Target, a DUF3127 domain-containing protein: MDLVLNCKVKKVGQLQTGTSKAGNPWQKRNLLVEEIGSMYAKEVYFYVMGNLCDLQLKEGDTITAHLEIRAREYQGKYYNEVGCFKIDMPQLAQAPAPAPSPAPAQPERRDDLPF

Starting design, a 65-residue minibinder: SEEAIEAYVMKVDSPGMAQLYSYFYFLDKGVSNERIERLLERLERVSTKEEVRRVLREFMRELLQ

Backbone model:
Amino acid sequence: MDLVLNCKVKKVGQLQTGTSKAGNPWQKRNLLVEEIGSMYAKEVYFYVMGNLCDLQLKEGDTITAHLEIRAREYQGKYYNEVGCFKIDMPQLAQAPAPAPSPAPAQPERRDDLPF
Amino acid sequence: SEEAIEAYVMKVDSPGMAQLYSYFYFLDKGVSNERIERLLERLERVSTKEEVRRVLREFMRELLQ
Repeated sequence: MDLVLNCKVKKVGQLQTGTSKAGNPWQKRNLLVEEIGSMYAKEVYFYVMGNLCDLQLKEGDTITAHLEIRAREYQGKYYNEVGCFKIDMPQLAQAPAPAPSPAPAQPERRDDLPF
Repeated sequence: SEEAIEAYVMKVDSPGMAQLYSYFYFLDKGVSNERIERLLERLERVSTKEEVRRVLREFMRELLQ
């Protein structure tokens, strides 16, 4: 299911990094956003991974986020995983080309994947 | 192997799930970040389960070569 959310960035989380089982670096970043066009402001929290982490998003930026929501079970309890796999920035169609720089790899567990 | 390819492909049931799961899955298999990001770009352009599965099969068979 492709959930499409027009939203404003409220908080940009710190970049999370680590190494895969094969030694490749990974990156992930959490975002807090607020839905645009709602009479009652609704906040949504999700993550981006890979090159999407290199977008230089700032508080107040308007984006269209494409989300996937999956139920996950851990130790008999269910929670929702919310991941963002695509971001469109239509108000910034010529969006500044952020200089993608690989974050320095830091040892960090990567233990929130279902596989 | 072809068995491993089909096992993965059959778990993927949406374009979004394909992109989110493939990033970490192929990193754990040792595929370079550059190749994985190219796969994610291809997956971004398709919208059906069959198209997603075709792209994944093609990519994984390329890895076997």

The site ran across several target strands and the adjoining loops. The binder's second helix laid L20, Y23, F24 and L27 on a largely hydrophobic surface that included target W26, Y47, M49 and F85. At one end, binder D13, S14 and M17 met target E68 and R70, while at the other, binder L27, D28, V31 and N33 hydrogen-bonded to the stretch from target S20 to P25. The third helix brought E37 to target N51 and E44 to target K86. Nothing here was measured: every structure and every effect on binding is a prediction.

Trial 1 assessed L27T with D28Y, and the binder was predicted to underperform the starting design. L27 had packed against target N24 and W26 and made a backbone hydrogen bond to target S20, while D28 had bonded to the backbone of target K21. The variant could not be placed reliably. Threonine offers less hydrophobic surface and tyrosine is much bulkier than aspartate, but the two effects could not be separated.

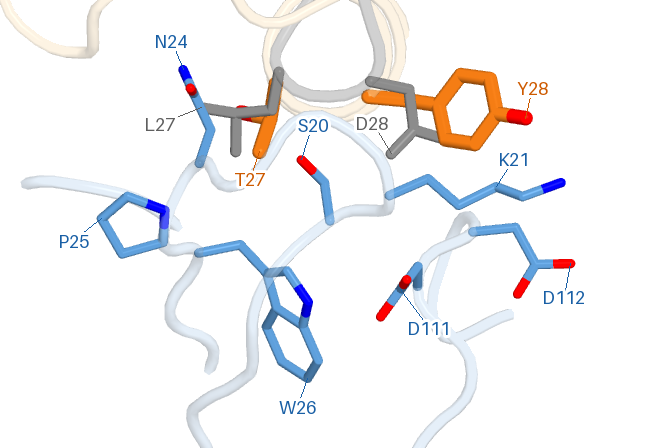
L27T and D28Y near target S20, K21, N24, P25 and W26, with old side chains gray, new ones orange and target residues blue. Throughout, dashed lines are the polar contacts of just the one model drawn; the text follows the consensus of the predictions, so the two can differ.

Trial 2 made E37L, and all told the variant was predicted to bind much more weakly. The glutamate had rested against target N51 and hydrogen-bonded to its backbone. A leucine side chain cannot make that bond, which may be why no convincing complex emerged.

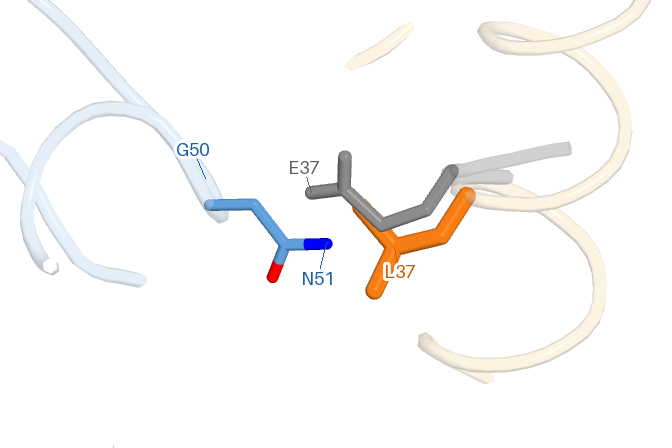
E37L beside target G50 and N51.

In trial 3, the Y23L variant showed far poorer predicted binding. Y23 had lain against target W26, M49 and G50 and hydrogen-bonded to the backbone of target Q27. Leucine kept the hydrophobic character but gave up the ring, the reach and the hydroxyl, and the binder's position became uncertain.

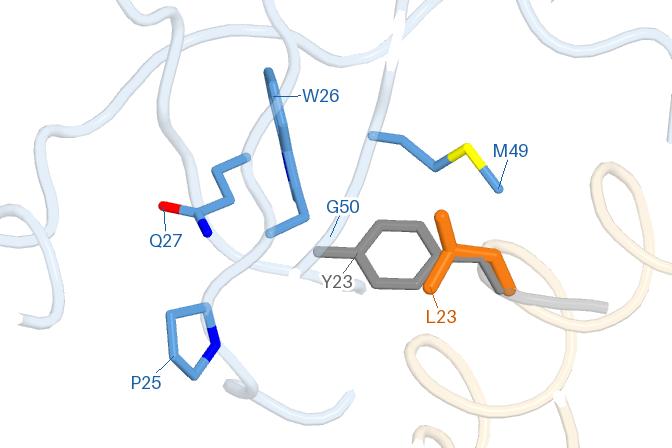
Y23L laid onto the earlier design's pose, with target P25, W26, Q27, M49 and G50.

With Y23Q in place for trial 4, the binder was expected to fall far short of the current lead, still the starting design. Again there was no dependable pose. Glutamine can form hydrogen bonds, but a shorter, flexible side chain presumably could not both reach the target Q27 backbone and cover target W26 and M49.

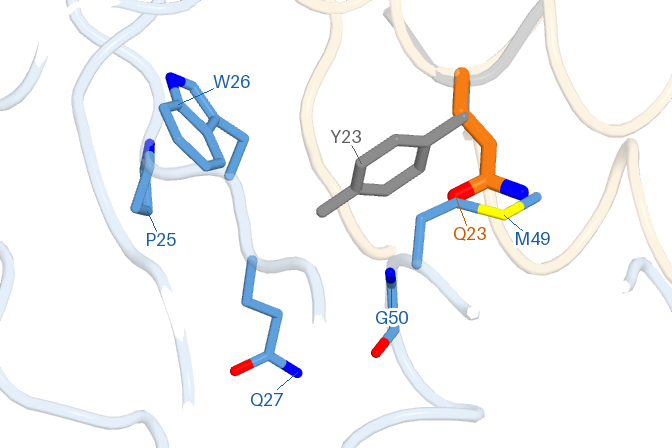
Y23Q superposed on the earlier design's pose, near target W26, Q27 and M49.

Trial 5 assessed G16N, and the binder was predicted to do far worse than the current lead. G16, in the second helix, had only grazed target E68 and F85, yet asparagine left the complex ill defined. The glycine may have been useful simply for letting the helix approach closely.

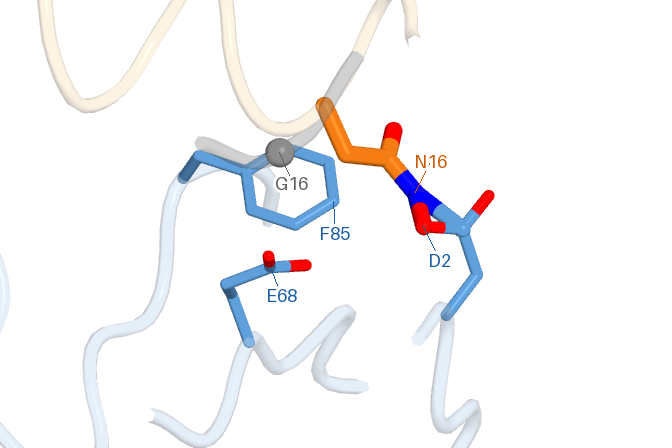
G16N with target D2, E68 and F85.

Trial 6 made Y23W, and overall the variant was computed to bind much more weakly, with no trustworthy placement. Tryptophan offered an aromatic surface for target W26 and M49, as well as a hydrogen-bond donor. Its ring is wider, though, and its donor sits elsewhere, so it probably could not reproduce the tyrosine's bond to target Q27.

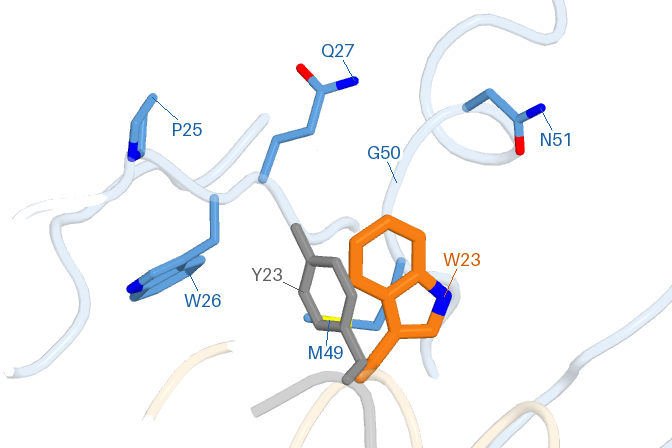
Y23W among target P25, W26, Q27, M49, G50 and N51.

The G16H variant of trial 7 showed much poorer predicted binding. As with asparagine, the light contact with target E68 and F85 gave way to an uncertain pose. Both results suggested too little room for a sizeable side chain, although both replacements were also polar.

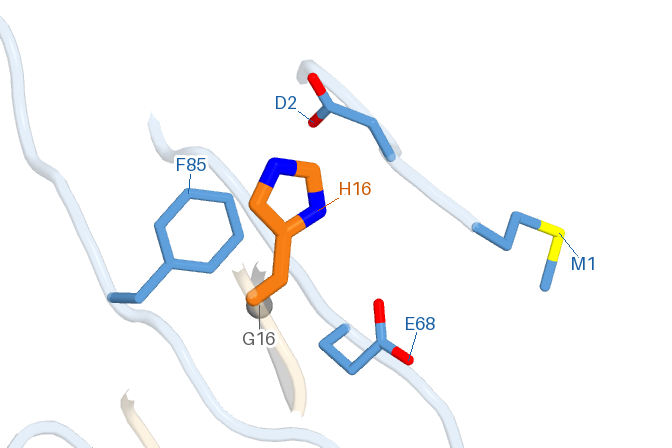
G16H near target M1, D2, E68 and F85.

With Y23F in place in trial 8, the binder was predicted to lag far behind the current lead. This mutation removed only the hydroxyl, and even so the binder could not be positioned with confidence. Read alongside leucine, glutamine and tryptophan, it suggested that the site needed a hydroxyl held precisely against the target Q27 backbone.

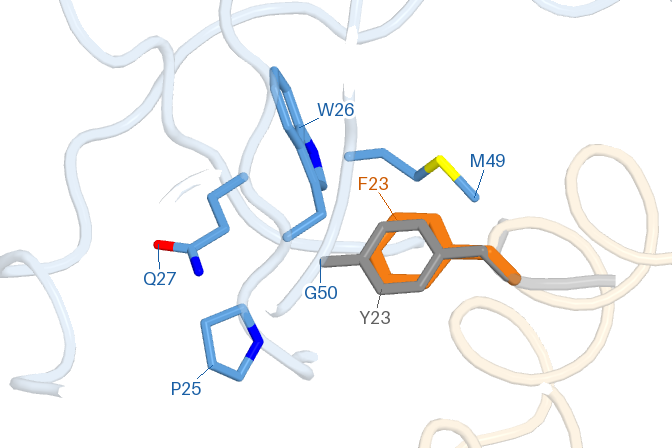
Y23F overlaid on the earlier design's pose, with target W26, Q27, M49 and G50.

Trial 9 assessed M17R, and the binder was predicted to outperform the current lead. M17 had packed on target R70, whereas the arginine only brushed target E68. Binder Y21 now packed against R70 and hydrogen-bonded to it, while binder S14 lost its bond to E68. A positive charge near E68 may have helped, but so light a contact did not clearly explain the gain. M17R was carried forward.

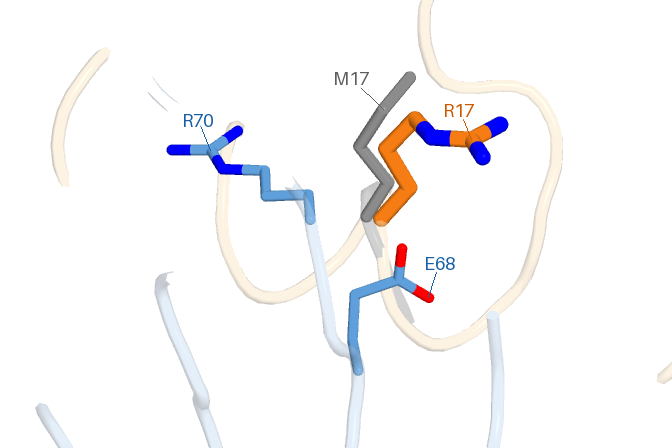
M17R beside target E68 and R70.

Trial 10 combined Q19M and L27I, and all told the variant was predicted to bind more strongly. Methionine lay on target F85 as glutamine had, offering the ring a less polar partner. Isoleucine kept the leucine's contacts with target N24 and W26 and its backbone bond to target S20, and added packing against S20. Elsewhere, binder E44 gained a salt bridge to target K86, and binder N33 lost some contact with target P25. Neither mutation could be credited alone, and both entered the current lead.

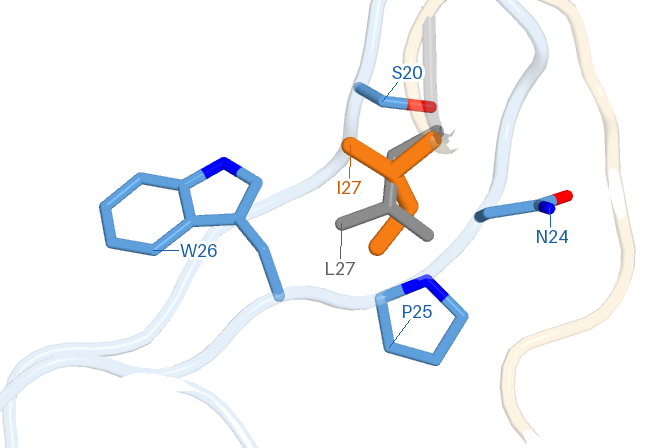
L27I with target S20, N24, P25 and W26.

In trial 11, the F24I and E44T variant showed far poorer predicted binding. Isoleucine still met target M49, as phenylalanine had, but threonine scarcely reached target K86 and the salt bridge disappeared. Binder L20 also came off target Y47, and binder D28 off target K21. The lost charge pair and the smaller side chain at binder position 24 were both plausible causes.

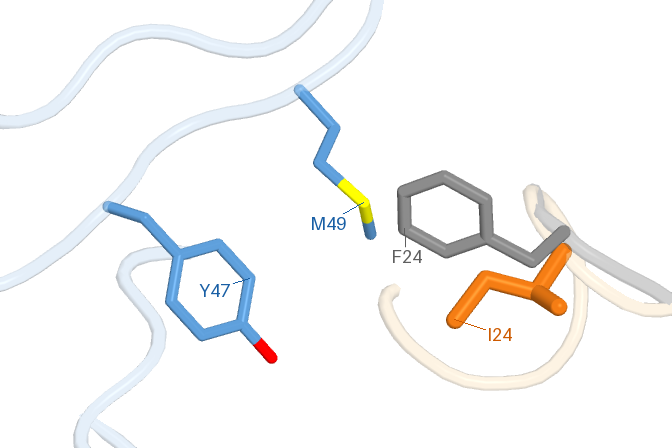
F24I near target Y47 and M49.

With E37F in place for trial 12, the binder was expected to underperform the current lead by a wide margin, and no reliable pose was found. Like leucine, phenylalanine has no side-chain group to bond with the backbone of target N51, and the larger hydrophobic surface apparently did not compensate.

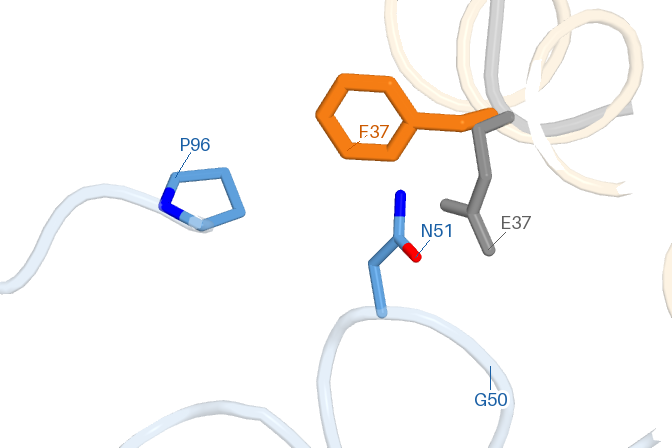
E37F with target G50, N51 and P96.

Trial 13 assessed Y21E, and the binder was predicted to improve on the current lead. The tyrosine's packing and hydrogen bond with target R70 were lost, and the glutamate barely reached target R72. Binder R17 now lay against R70 despite their like charges. A carboxylate near this cluster of arginines may have eased their repulsion, though the direct contacts alone did not account for the gain. Y21E was kept.

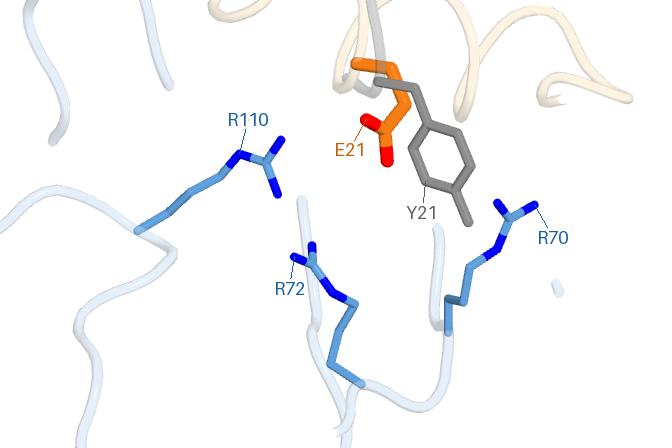
Y21E near target R70, R72 and R110.

Trial 14 paired R17P with I27V, and on balance the variant was computed to bind more weakly. In the current lead, R17 packed on target E68 and R70 and formed a salt bridge with E68; proline retained only the packing on E68. Valine kept the backbone bond to target S20 and the contacts with target N24 and W26, but no longer packed on S20. Binder D28 also lost its bond to target K21. Either mutation could have been responsible.

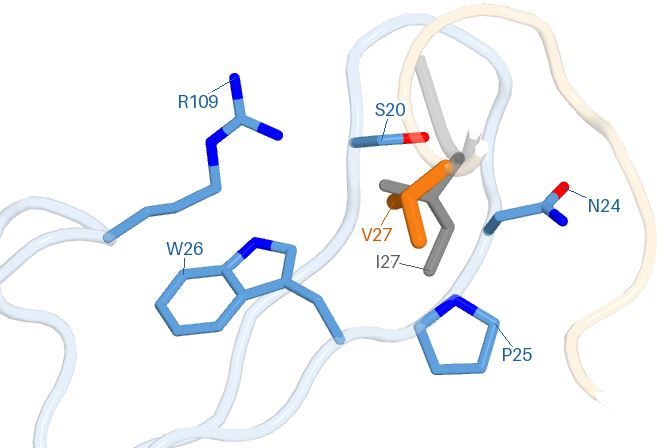
I27V with target S20, N24, P25, W26 and R109.

The variant in trial 15, R17L with L20F, showed much poorer predicted binding. L17 touched target E68 but had no salt bridge and no contact with target R70. L20 had sat among target Y47, M49, E68, G83 and F85; phenylalanine left F85 and reached target R70 and E81 instead. The bond from binder D28 to target K21 was again absent. The ring may have fitted poorly, but its effect was confounded with the loss of the arginine.

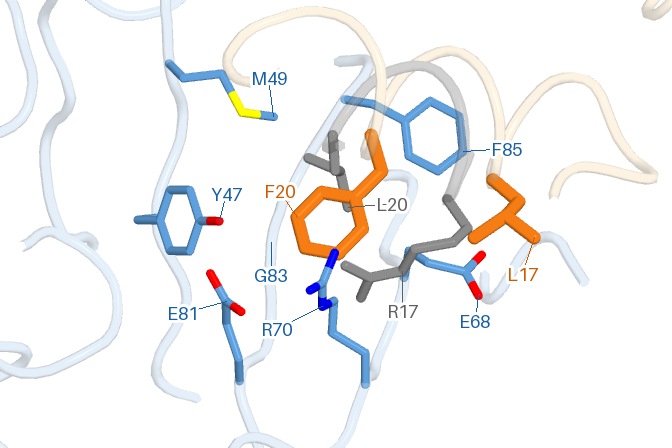
L20F and R17L among target Y47, M49, E68, R70, E81, G83 and F85.

With V31S in place in trial 16, the binder was predicted to trail the current lead badly, and its placement became unreliable. V31, in the loop after the second helix, had bonded to target N24 through its backbone. Serine could do the same, so that contact did not explain the result. Perhaps the valine helped to hold the loop in shape.

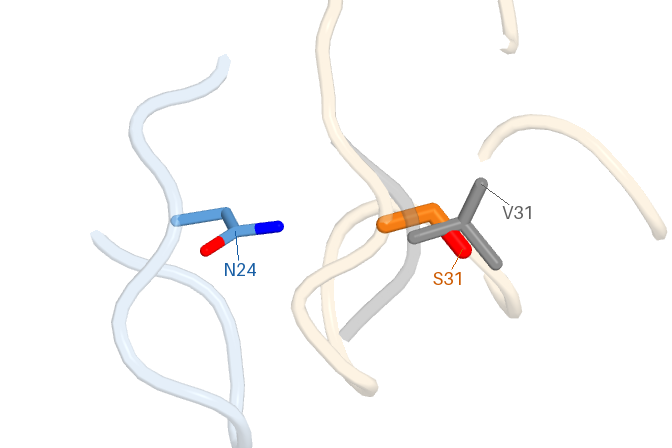
V31S laid onto the earlier design's pose, beside target N24.

Trial 17 assessed L20A, and the binder was predicted to perform far below the current lead. Alanine still touched target E68 and F85 but lost target Y47, M49 and G83, probably leaving a gap in the middle of the interface. Around it, binder E21 met target R70 and came close to the like-charged target E68, binder F24 touched target K28, and binder D28 lost its bond to target K21.

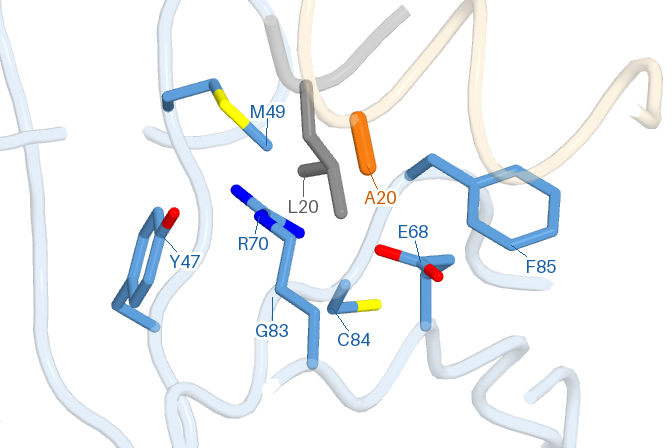
L20A with target Y47, M49, E68, R70, G83 and F85.

Trial 18 made R17Y and N33L, and all told the variant was expected to bind much more weakly. Tyrosine packed on target E68 and R70 and hydrogen-bonded to R70, but could not keep the salt bridge to E68. Leucine replaced the asparagine's hydrogen bond to the target P25 backbone with simple packing. New contacts from binder E21 to R70 and from the binder I27 backbone to target N24 did not make up the difference, and binder D28 again lost its bond to target K21. Either mutation might have caused the drop.

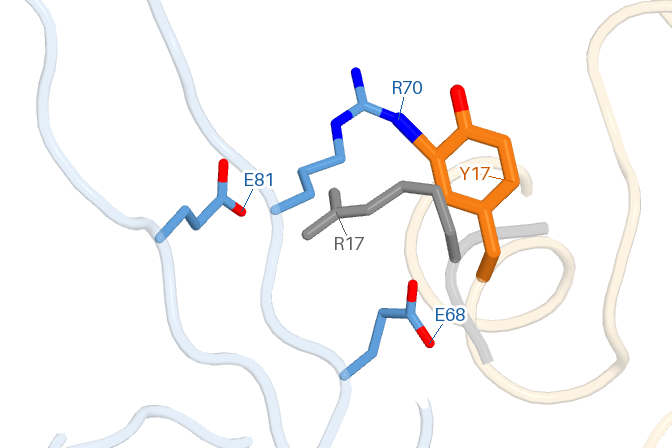
R17Y near target E68, R70 and E81.

In trial 19, the E37L variant, now built on the current lead, showed poorer predicted binding. The penalty was smaller than on the starting design, and this time the complex held together in the model. Leucine packed on target N51 without the backbone hydrogen bond, and binder D28 lost its bond to target K21. This supported the inference that packing alone was not enough at binder position 37.

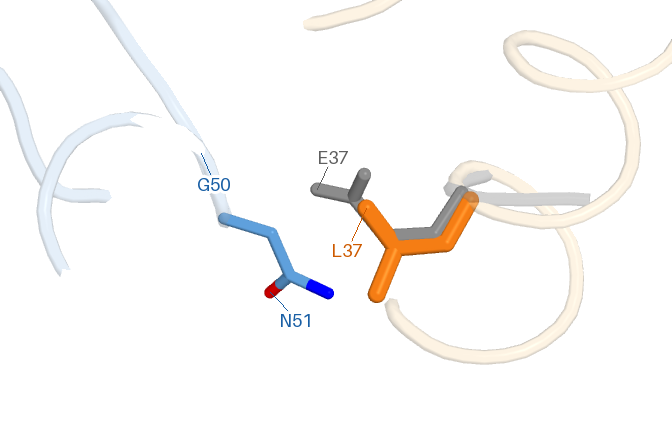
E37L with target G50 and N51.

The best design overall came from trial 13 and carried M17R, Q19M, Y21E and L27I. It was predicted to bind far better than the start, with a confidently modelled interface.

Final design: SEEAIEAYVMKVDSPGRAMLESYFYFIDKGVSNERIERLLERLERVSTKEEVRRVLREFMRELLQ

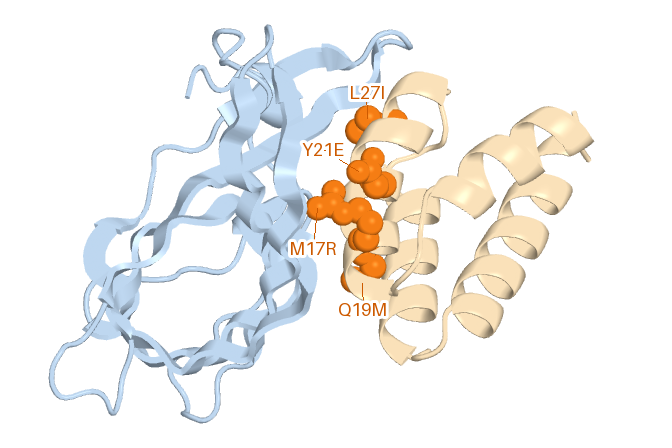
The final complex, with the target pale blue, the binder pale orange and the side chains that differ from the start as orange spheres.

For this target, the predictions favored a closely fitted hydrophobic helix face held by specific hydrogen bonds. The clearest needs were tyrosine at binder position 23, covering target W26 and M49 while bonding to the Q27 backbone, and leucine at binder position 20, filling the space among target Y47, M49 and F85. Glycine was preferred at binder position 16 and valine at 31. Binder M19, F24 and I27 completed the hydrophobic face, although these positions were only ever changed alongside others.

Around that core, the predictions favored arginine at binder position 17 and glutamate at 21, facing target E68, R70 and R72, and glutamate at 37 for the target N51 backbone. On less direct evidence, they also favored keeping binder N33 for target P25, binder E44 for target K86, and binder D28, which bonded to target K21 and in the final model paired with target R109. The changes to avoid were replacing binder Y23, even with phenylalanine, shrinking binder L20, adding bulk at binder G16, and trading the hydrogen-bonding side chains at the rim for hydrophobic ones.